The target is an N-acetyltransferase from Listeria: MVSIQKLTKDNFHETAKLEVHPHQKTFVAENWYSIIEASFEETYHSLVIYADNMPVGYAMYGMDTDDGEFWLVRFMTGKEHQGKGYGGDALEQIIEIVKNLPEKPARLRLSYEPDNTVAEKFYAKYGFEKTGEIIDGEAVADLWFKR

The starting binder is a nanobody (VHH): EVQLVESGGGLVQPGGSLRLSCAASGFPFIFYSMSWVRQAPGKGLEWIGRINGFGNTFYNPSLKSLVTISRDNSKNTLYLQMNSLRAEDTATYYCARGRIPFQSNSEVPDLNFAYWGQGTTVTVSS

In silico complex, binder last:
């Protein structure tokens, strides 16, 4: 069973050790860096993806100070935990977390490399639609909340 | 408030070299990708490249052999080193901050920035 927990002193070590497959790796994508970044940005929130009692992934969401919009900034499952449905279940739960924030955001935004068809298909399955924008060289997709 | 101030422009002879600087303030510099963009007189904007907080660089393929982007996170400063300059490199050079406080590994050109510097002019002439 997938559950979402806040990052804590008790789970950060195992979460920080999770890595994607080498072909998925970016020079800046390691979880320990994202965790440190979130510690300095009070609008950014680190989340741990659990399968039962085991950390299997990491996510970070936050408010972009430029436009006030909420972004899913980081979302990964560890290489040994991929292909088991954990990502989809986690994404649905994270969407609900963001939807129900006190700020009542109208949408959740994310981005991915334009040629990353795997990410495009994955996010489209959960209602994200490409906007046509390119930001920081990445394609942007939005999920508009219904209320 | 976000501020970006370019410097180091000027007159340089063909074949010469020049290093531009971009002083950044008002945001946590190390968490943002930074870009250089240029505009030759009478031309459109041309994306030069991007550097992320770890120092990884991604370049416009047509300019890759001419330029090196670097950053000094302790000084909140972005750099553009240009070598073997040609008359066609005459332009105003801008630094721009990435919009997402997230590291991008894309070499896809992007001009959609909320924050730009005022630019520094480079003239390559004999």
């Amino acid at each position: 069973m997938v559950s979402i927990q806040k990052l804590t002193k008790d789970n950060f070590h195992e979460t920080a050790k999770l890595e994607v497959h080498p072909h998925q790796k970016t020079f800046v994508a390691e979880n320990w860096y994202s965790i440190i970044e979130a510690s300095f940005e009070e609008t950014y929130h680190s989340l741990v993806i659990y399968a039962d009692n085991m950390p299997v992934g990491y996510a970070m969401y936050g408010m972009d100070t430029d436009d006030g919009e909420f972004w899913l900034v980081r979302f990964m499952t560890g290489k040994e935990h991929q292909g088991k449905g954990y990502g989809g279940d986690a994404l649905e739960q994270i969407i609900e977390i963001v939807k129900n924030l006190p700020e009542k955001p109208a949408r959740l935004r994310l981005s991915y490399e334009p040629d990353n068809t795997v990410a495009e298909k994955f996010y489209a399955k959960y209602g994200f639609e490409k906007t046509g924008e390119i930001i920081d060289g990445e394609a942007v997709a939005d999920l508009w909340f219904k209320r | 408030e976000v501020q970006l101030v370019e410097s180091g422009g000027g007159l340089v002879q063909p074949g010469g070299s020049l290093r531009l600087s971009c002083a950044a303030s008002g945001f946590p510099f190390i968490f943002y990708s930074m870009s250089w963009v240029r505009q030759a007189p009478g031309k459109g904007l041309e994306w030069i490249g991007r550097i992320n907080g770890f120092g990884n660089t991604f370049y416009n393929p047509s300019l890759k052999s001419l330029v090196t982007i670097s950053r000094d996170n302790s000084k909140n400063t972005l750099y553009l080193q240009m070598n073997s300059l040609r008359a066609e490199d005459t332009a105003t050079y801008y630094c721009a901050r990435g919009r997402i406080p997230f590291q991008s590994n894309s070499e896809v050109p992007d001009l959609n920035f909320a924050y730009w510097g005022q630019g520094t002019t480079v003239t390559v002439s004999s």

The site has an aromatic side, formed by target residues Y33, F40, Y44 and W71, an acidic patch at D64, D66 and D67, and a loop running from I134 to G137. The nanobody lays F31 (CDR1) and F54 (CDR2) against the helix bearing target Y33, while its long CDR3 reaches all three regions. Numbering is sequential along each chain, with no antibody scheme applied.

All structures and outcomes here are computed predictions that have not been checked by experiment. Each variant is made from the template, meaning the best design so far, and its mutations are kept only if it becomes the new template.

## Variant 1

The binder mutations are N to T at position 56, Q to R at position 103 and V to R at position 108. Predicted affinity is lower. In the template, Q103 rests on target Y33 and V108 on target P114 and G137, while N56 has no steady partner. The variant cannot be placed reliably, so its contacts are unknown. Adding positive charge is apparently not enough, even against an acidic site.

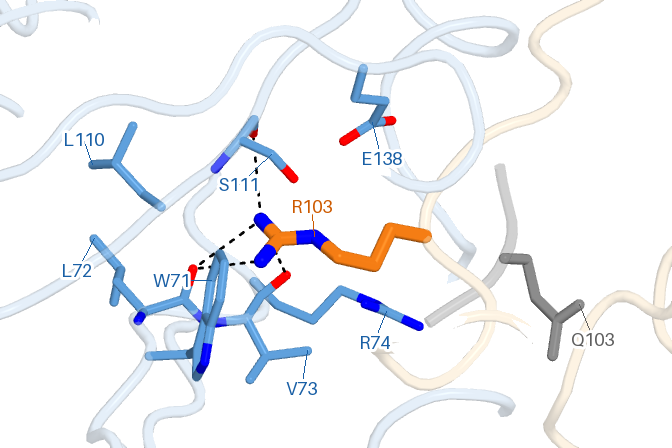
Q to R at position 103, with the old side chain gray, the new one orange and target residues, including W71, R74 and E138, blue. Only one of the repeated predictions is pictured each time, with dashes for its possible hydrogen bonds; only those that persist from model to model count as bonds in the text.

## Variant 2

Combining F to V at position 54, N to V at position 56 and R to M at position 99 gives much lower predicted affinity. Binder R99 normally forms salt bridges with target D64 and D67, and F54 lies against target Y33. No dependable binding geometry emerges. Losing either the charge or the ring could be responsible.

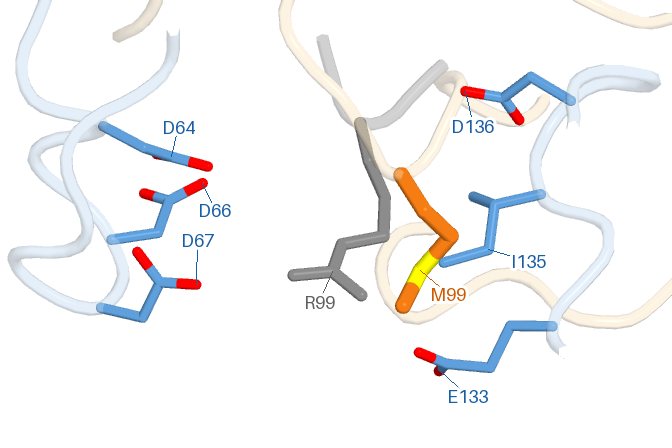
R to M at position 99, with target D64, D67, I135 and D136.

## Variant 3

R to Y at position 99 is made alone, and predicted affinity is far lower. Besides pairing with the acidic patch, this CDR3 arginine lies along target I135 and hydrogen bonds through its backbone to D136. The tyrosine's contacts are uncertain, but a rigid, neutral ring probably substitutes poorly for a long, flexible cation.

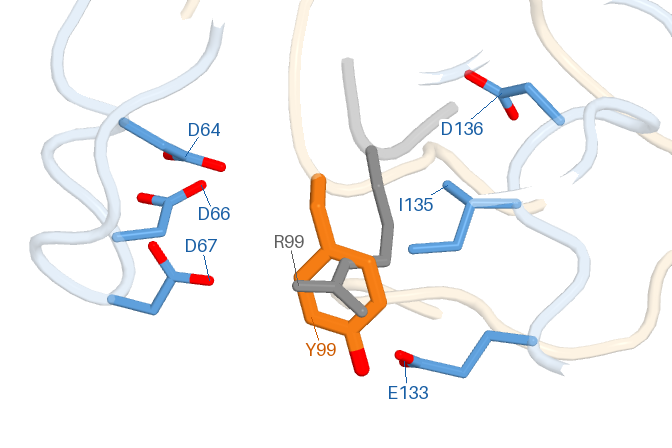
R to Y at position 99, with target D64, D67, I135 and D136.

## Variant 4

With F to Y at position 31, predicted affinity is much lower. The template's phenylalanine sits against Y33, E37 and F40 on the target helix. Tyrosine adds only a hydroxyl, yet the binder no longer has a clear placement. The hydroxyl may lack room, or be costly to bury.

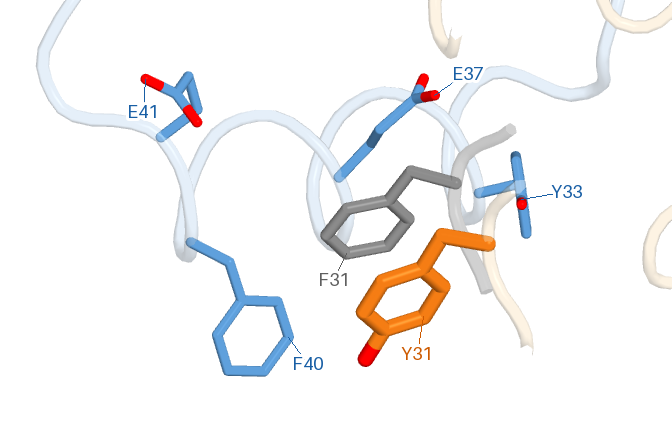
F to Y at position 31, with target Y33, E37, F40 and E41.

## Variant 5

This variant carries N to K at position 52, N to F at position 56 and S to L at position 106. Its predicted affinity is far lower. Neither CDR2 asparagine holds the target steadily, whereas binder S106 hydrogen bonds to the backbone of target G137. A leucine side chain cannot make that bond, a plausible cause, although the new interface is unresolved.

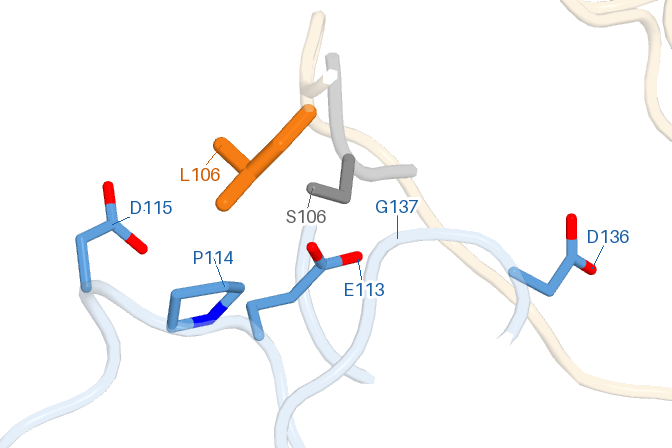
S to L at position 106, with target E113, P114 and G137.

## Variant 6

R to D at position 50, F to L at position 54 and G to L at position 98 together leave predicted affinity much lower. In the template, R50 leans on target D136, G98 grazes it, and F54 meets target Y33. With no trustworthy model of the new complex, repulsion from D136, crowding and loss of the ring all remain possible explanations.

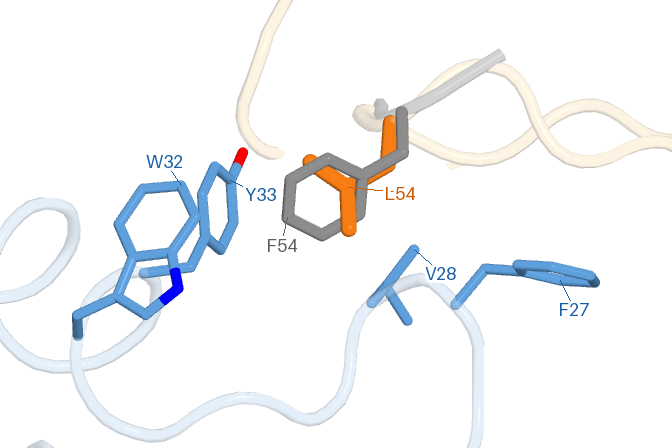
F to L at position 54, with the variant overlaid on the template's pose beside target F27, V28, W32 and Y33.

## Variant 7

The single mutation I to D at position 100 makes predicted affinity far lower. The isoleucine touches target W71 and I135, and its backbone bonds to target D136. Where aspartate would settle is unclear, but a carboxylate among nonpolar groups and beside another acid is likely to be unfavorable.

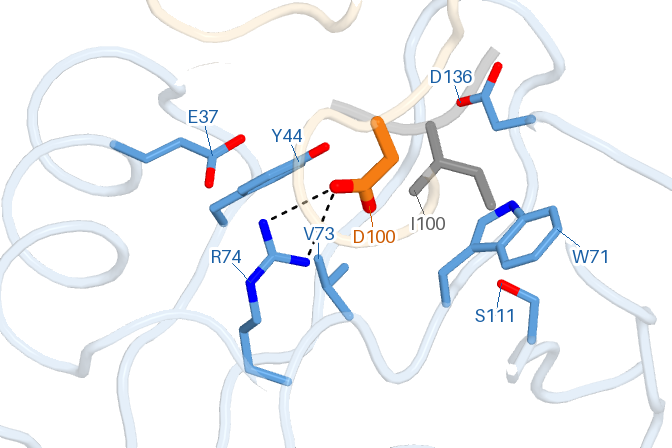
I to D at position 100, with target Y44, W71 and D136.

## Variant 8

After R to H at position 97, predicted affinity is much lower. Binder R97, at the base of CDR3, forms a salt bridge with target D66. Histidine is shorter and mostly uncharged, so it probably cannot maintain that pairing, though the modelled complex is too uncertain to show this.

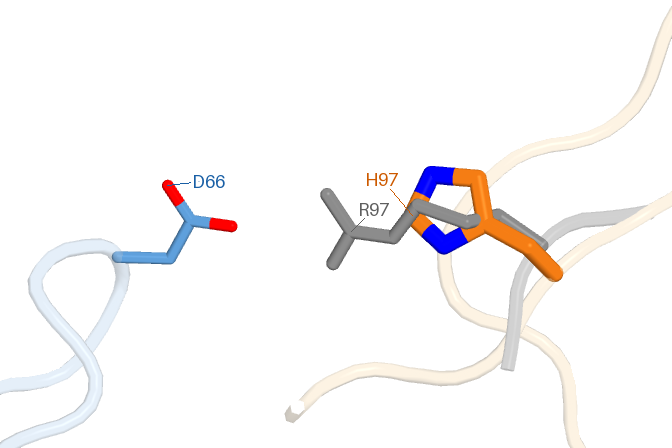
R to H at position 97, with target D66.

## Variant 9

G to R at position 98 is paired with V to L at position 108, and predicted affinity comes out far lower. Template G98 only brushes target D136, while V108 fits against target P114 and G137. Both replacements are larger and may displace CDR3, but there is no reliable structure to tell their effects apart.

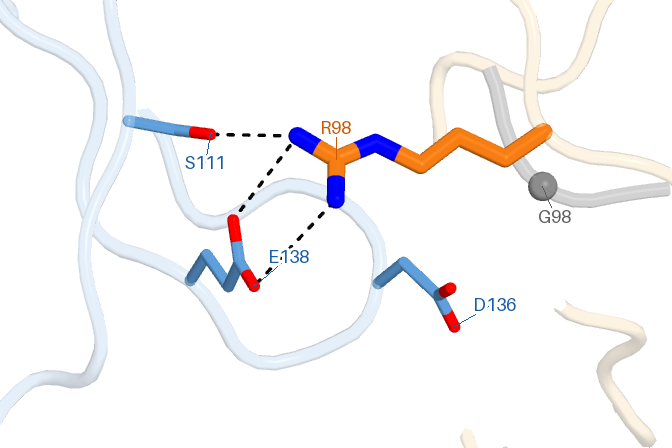
G to R at position 98, with target S111, D136 and E138.

## Variant 10

The mutations are F to L at position 31 and D to I at position 110. Predicted affinity is much lower. Binder D110 sits near the like charge of target D136, but it also bonds to that residue's backbone and lies against I134 and I135. The variant finds no convincing fit, perhaps because it gives up this polar side chain, the F31 ring on the target helix, or both.

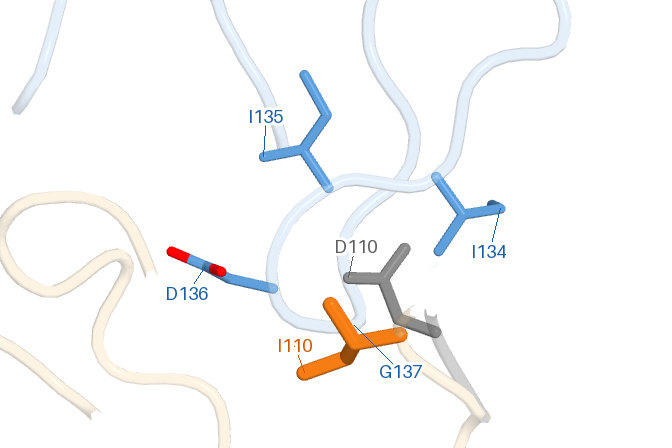
D to I at position 110, with target I134, I135, D136 and G137.

## Variant 11

On its own, G to E at position 98 yields far lower predicted affinity. The glycine lies at the edge of target D136, and the glutamate's contacts cannot be established. Repulsion may contribute, but the leucine and arginine variants also fare badly, albeit with other mutations. A shared explanation is that CDR3 needs glycine's small size or flexibility here.

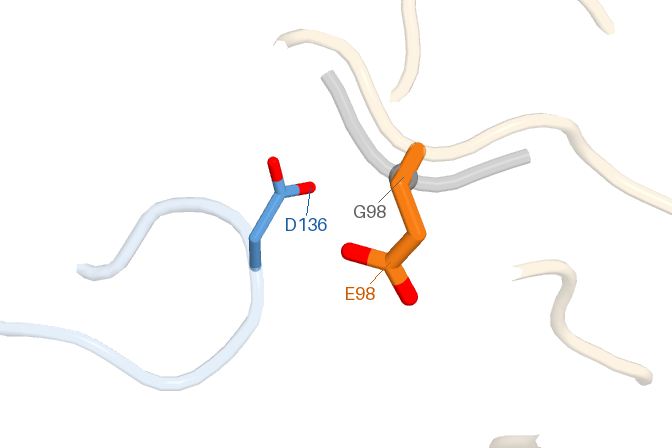
G to E at position 98, with target D136.

## Variant 12

Here F to A at position 54 joins V to Y at position 108 and D to H at position 110. The result is much lower predicted affinity. The original residues meet target Y33, P114 and the D136 loop, respectively. All those contacts are put at risk together, and with the new arrangement undefined, no one mutation can be blamed.

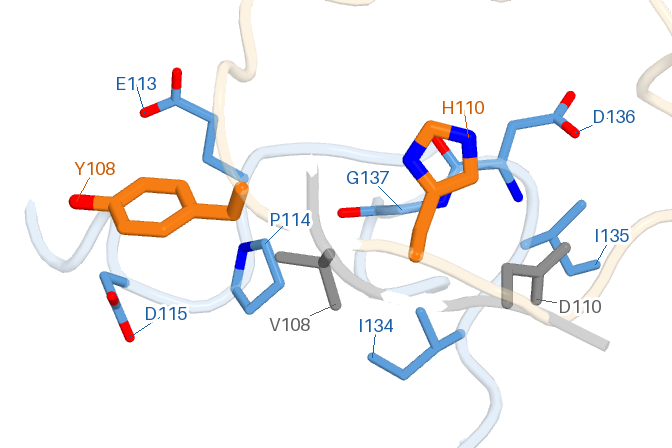
D to H at position 110 and V to Y at position 108, with target P114, I134, I135 and D136.

## Variant 13

With Y to R at position 32, predicted affinity is higher, and this variant becomes the template. The CDR1 tyrosine has no steady partner, whereas arginine forms salt bridges with target D64 and D66. Elsewhere, binder N105 gains a backbone hydrogen bond to target E113. These gains seem to outweigh the loss of binder Y115's hydrogen bond to D66, and of packing by F102 on target V73 and V108 on target G137.

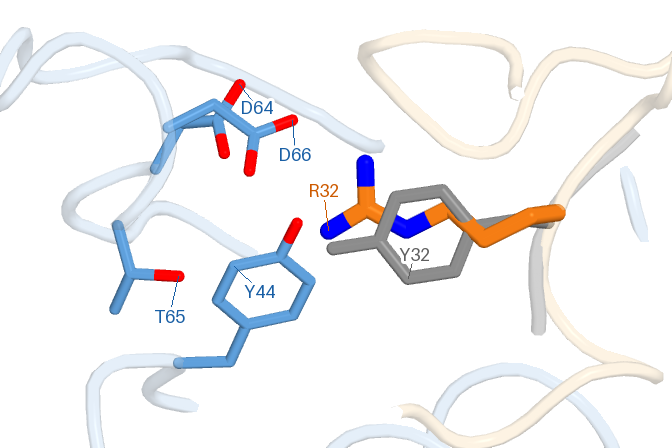
Y to R at position 32, with target Y44, D64, T65 and D66.

## Variant 14

P to E at position 101 gives lower predicted affinity than the R32 template. Proline rests against target Y44, while glutamate loses that contact and comes close to target E37. Repulsion between the acids and loss of proline's rigidity are both plausible costs, even though binder R99 no longer sits near the like charge of target R109.

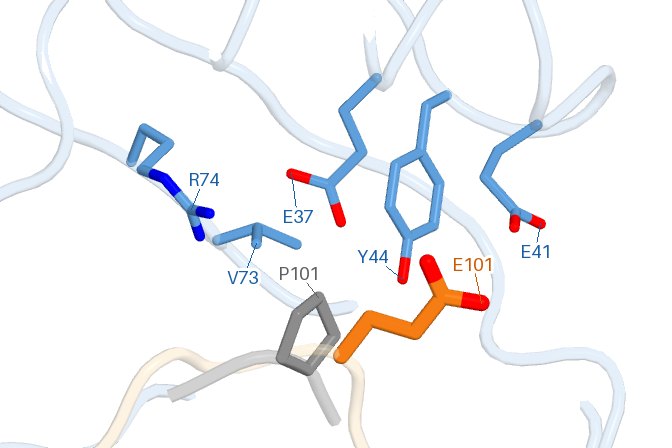
P to E at position 101, with target E37, E41 and Y44.

## Variant 15

The mutations are P to L at position 28 and N to G at position 105. Predicted affinity is higher, and both pass into the template. Proline scarcely reaches target E41, but leucine lies against both F40 and E41, and binder F31 shifts from target F40 to I36. G105 keeps only a glancing contact with target E113 in place of the backbone hydrogen bond. Better coverage of the helix could explain the gain, but neither mutation is tested alone.

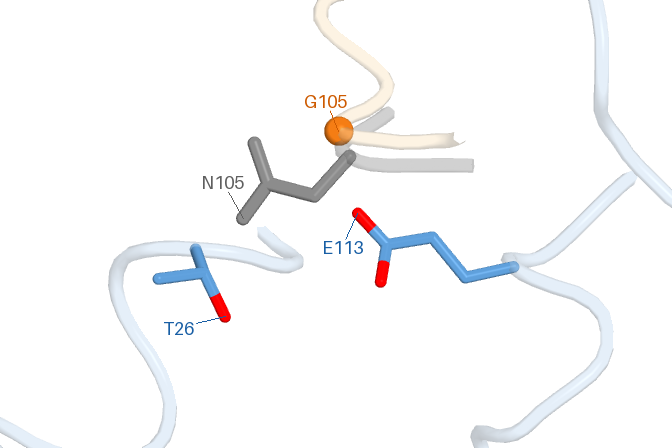
N to G at position 105, with target T26 and E113.

## Variant 16

S to N at position 33, F to Y at position 54 and I to G at position 100 together give higher predicted affinity, and all are kept. Unlike the unengaged serine, binder N33 touches and hydrogen bonds to target D136. Y54 stays on target Y33 but lacks the phenylalanine's contact with A29. G100 gives up target W71 while retaining the backbone bond to D136, which suggests that aspartate's problem in variant 7 is more than lost packing.

Nearby, binder R50 gains a hydrogen bond to the backbone of target D136, and P101 trades contact with target E37 for a backbone bond to Y44. Binder F31 returns from target I36 to F40, and R99 loses its salt bridge with target D67. The benefit cannot be assigned to any one mutation.

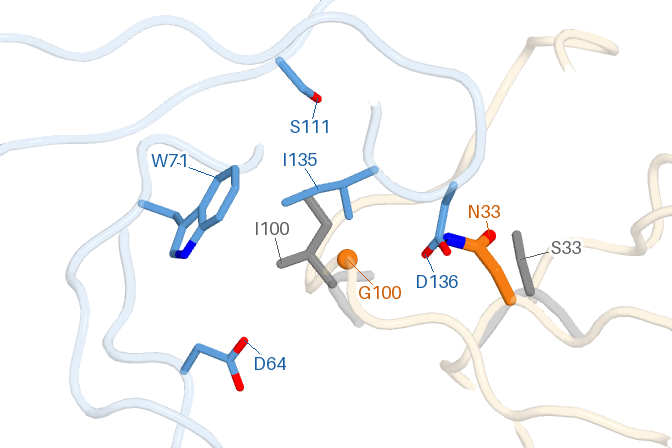
I to G at position 100 and S to N at position 33, with target W71, I135 and D136.

## The resulting design

Variant 16 is the best overall, with far higher predicted affinity than the start: EVQLVESGGGLVQPGGSLRLSCAASGFLFIFRNMSWVRQAPGKGLEWIGRINGYGNTFYNPSLKSLVTISRDNSKNTLYLQMNSLRAEDTATYYCARGRGPFQSGSEVPDLNFAYWGQGTTVTVSS

It differs from the starting nanobody in carrying L28, R32, N33, Y54, G100 and G105.

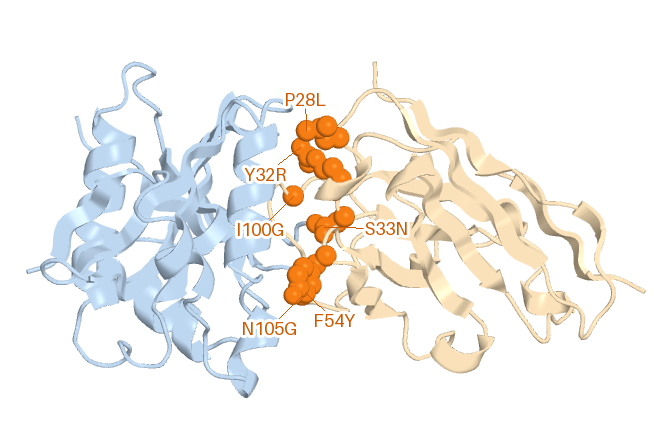
The whole final complex, with the target pale blue, the binder pale orange and side chains that differ from the start as orange spheres.

At the target's acidic patch, the predictions favor arginines at binder positions 32 and 97, each supported by a single mutation. They also favor arginine at 99, although its final contacts are with target I135 and D136, so its value may go beyond salt bridges.

Around the target's D136 loop, the favored design supplies hydrogen bonds from N33, R50, S104, S106 and D110, and from the backbone at 99 and 100. On the aromatic side it offers rings and nonpolar surface: L28 and F31 on the helix, Y54 on target Y33, and P101 and F102 on target W71. Many of these choices are not tested separately.

The predictions disfavor acidic side chains at binder positions 98, 100 and 101, and even an added hydroxyl at 31. More tentatively, they favor keeping glycine at 98, an aromatic ring at 54 and a compact valine at 108.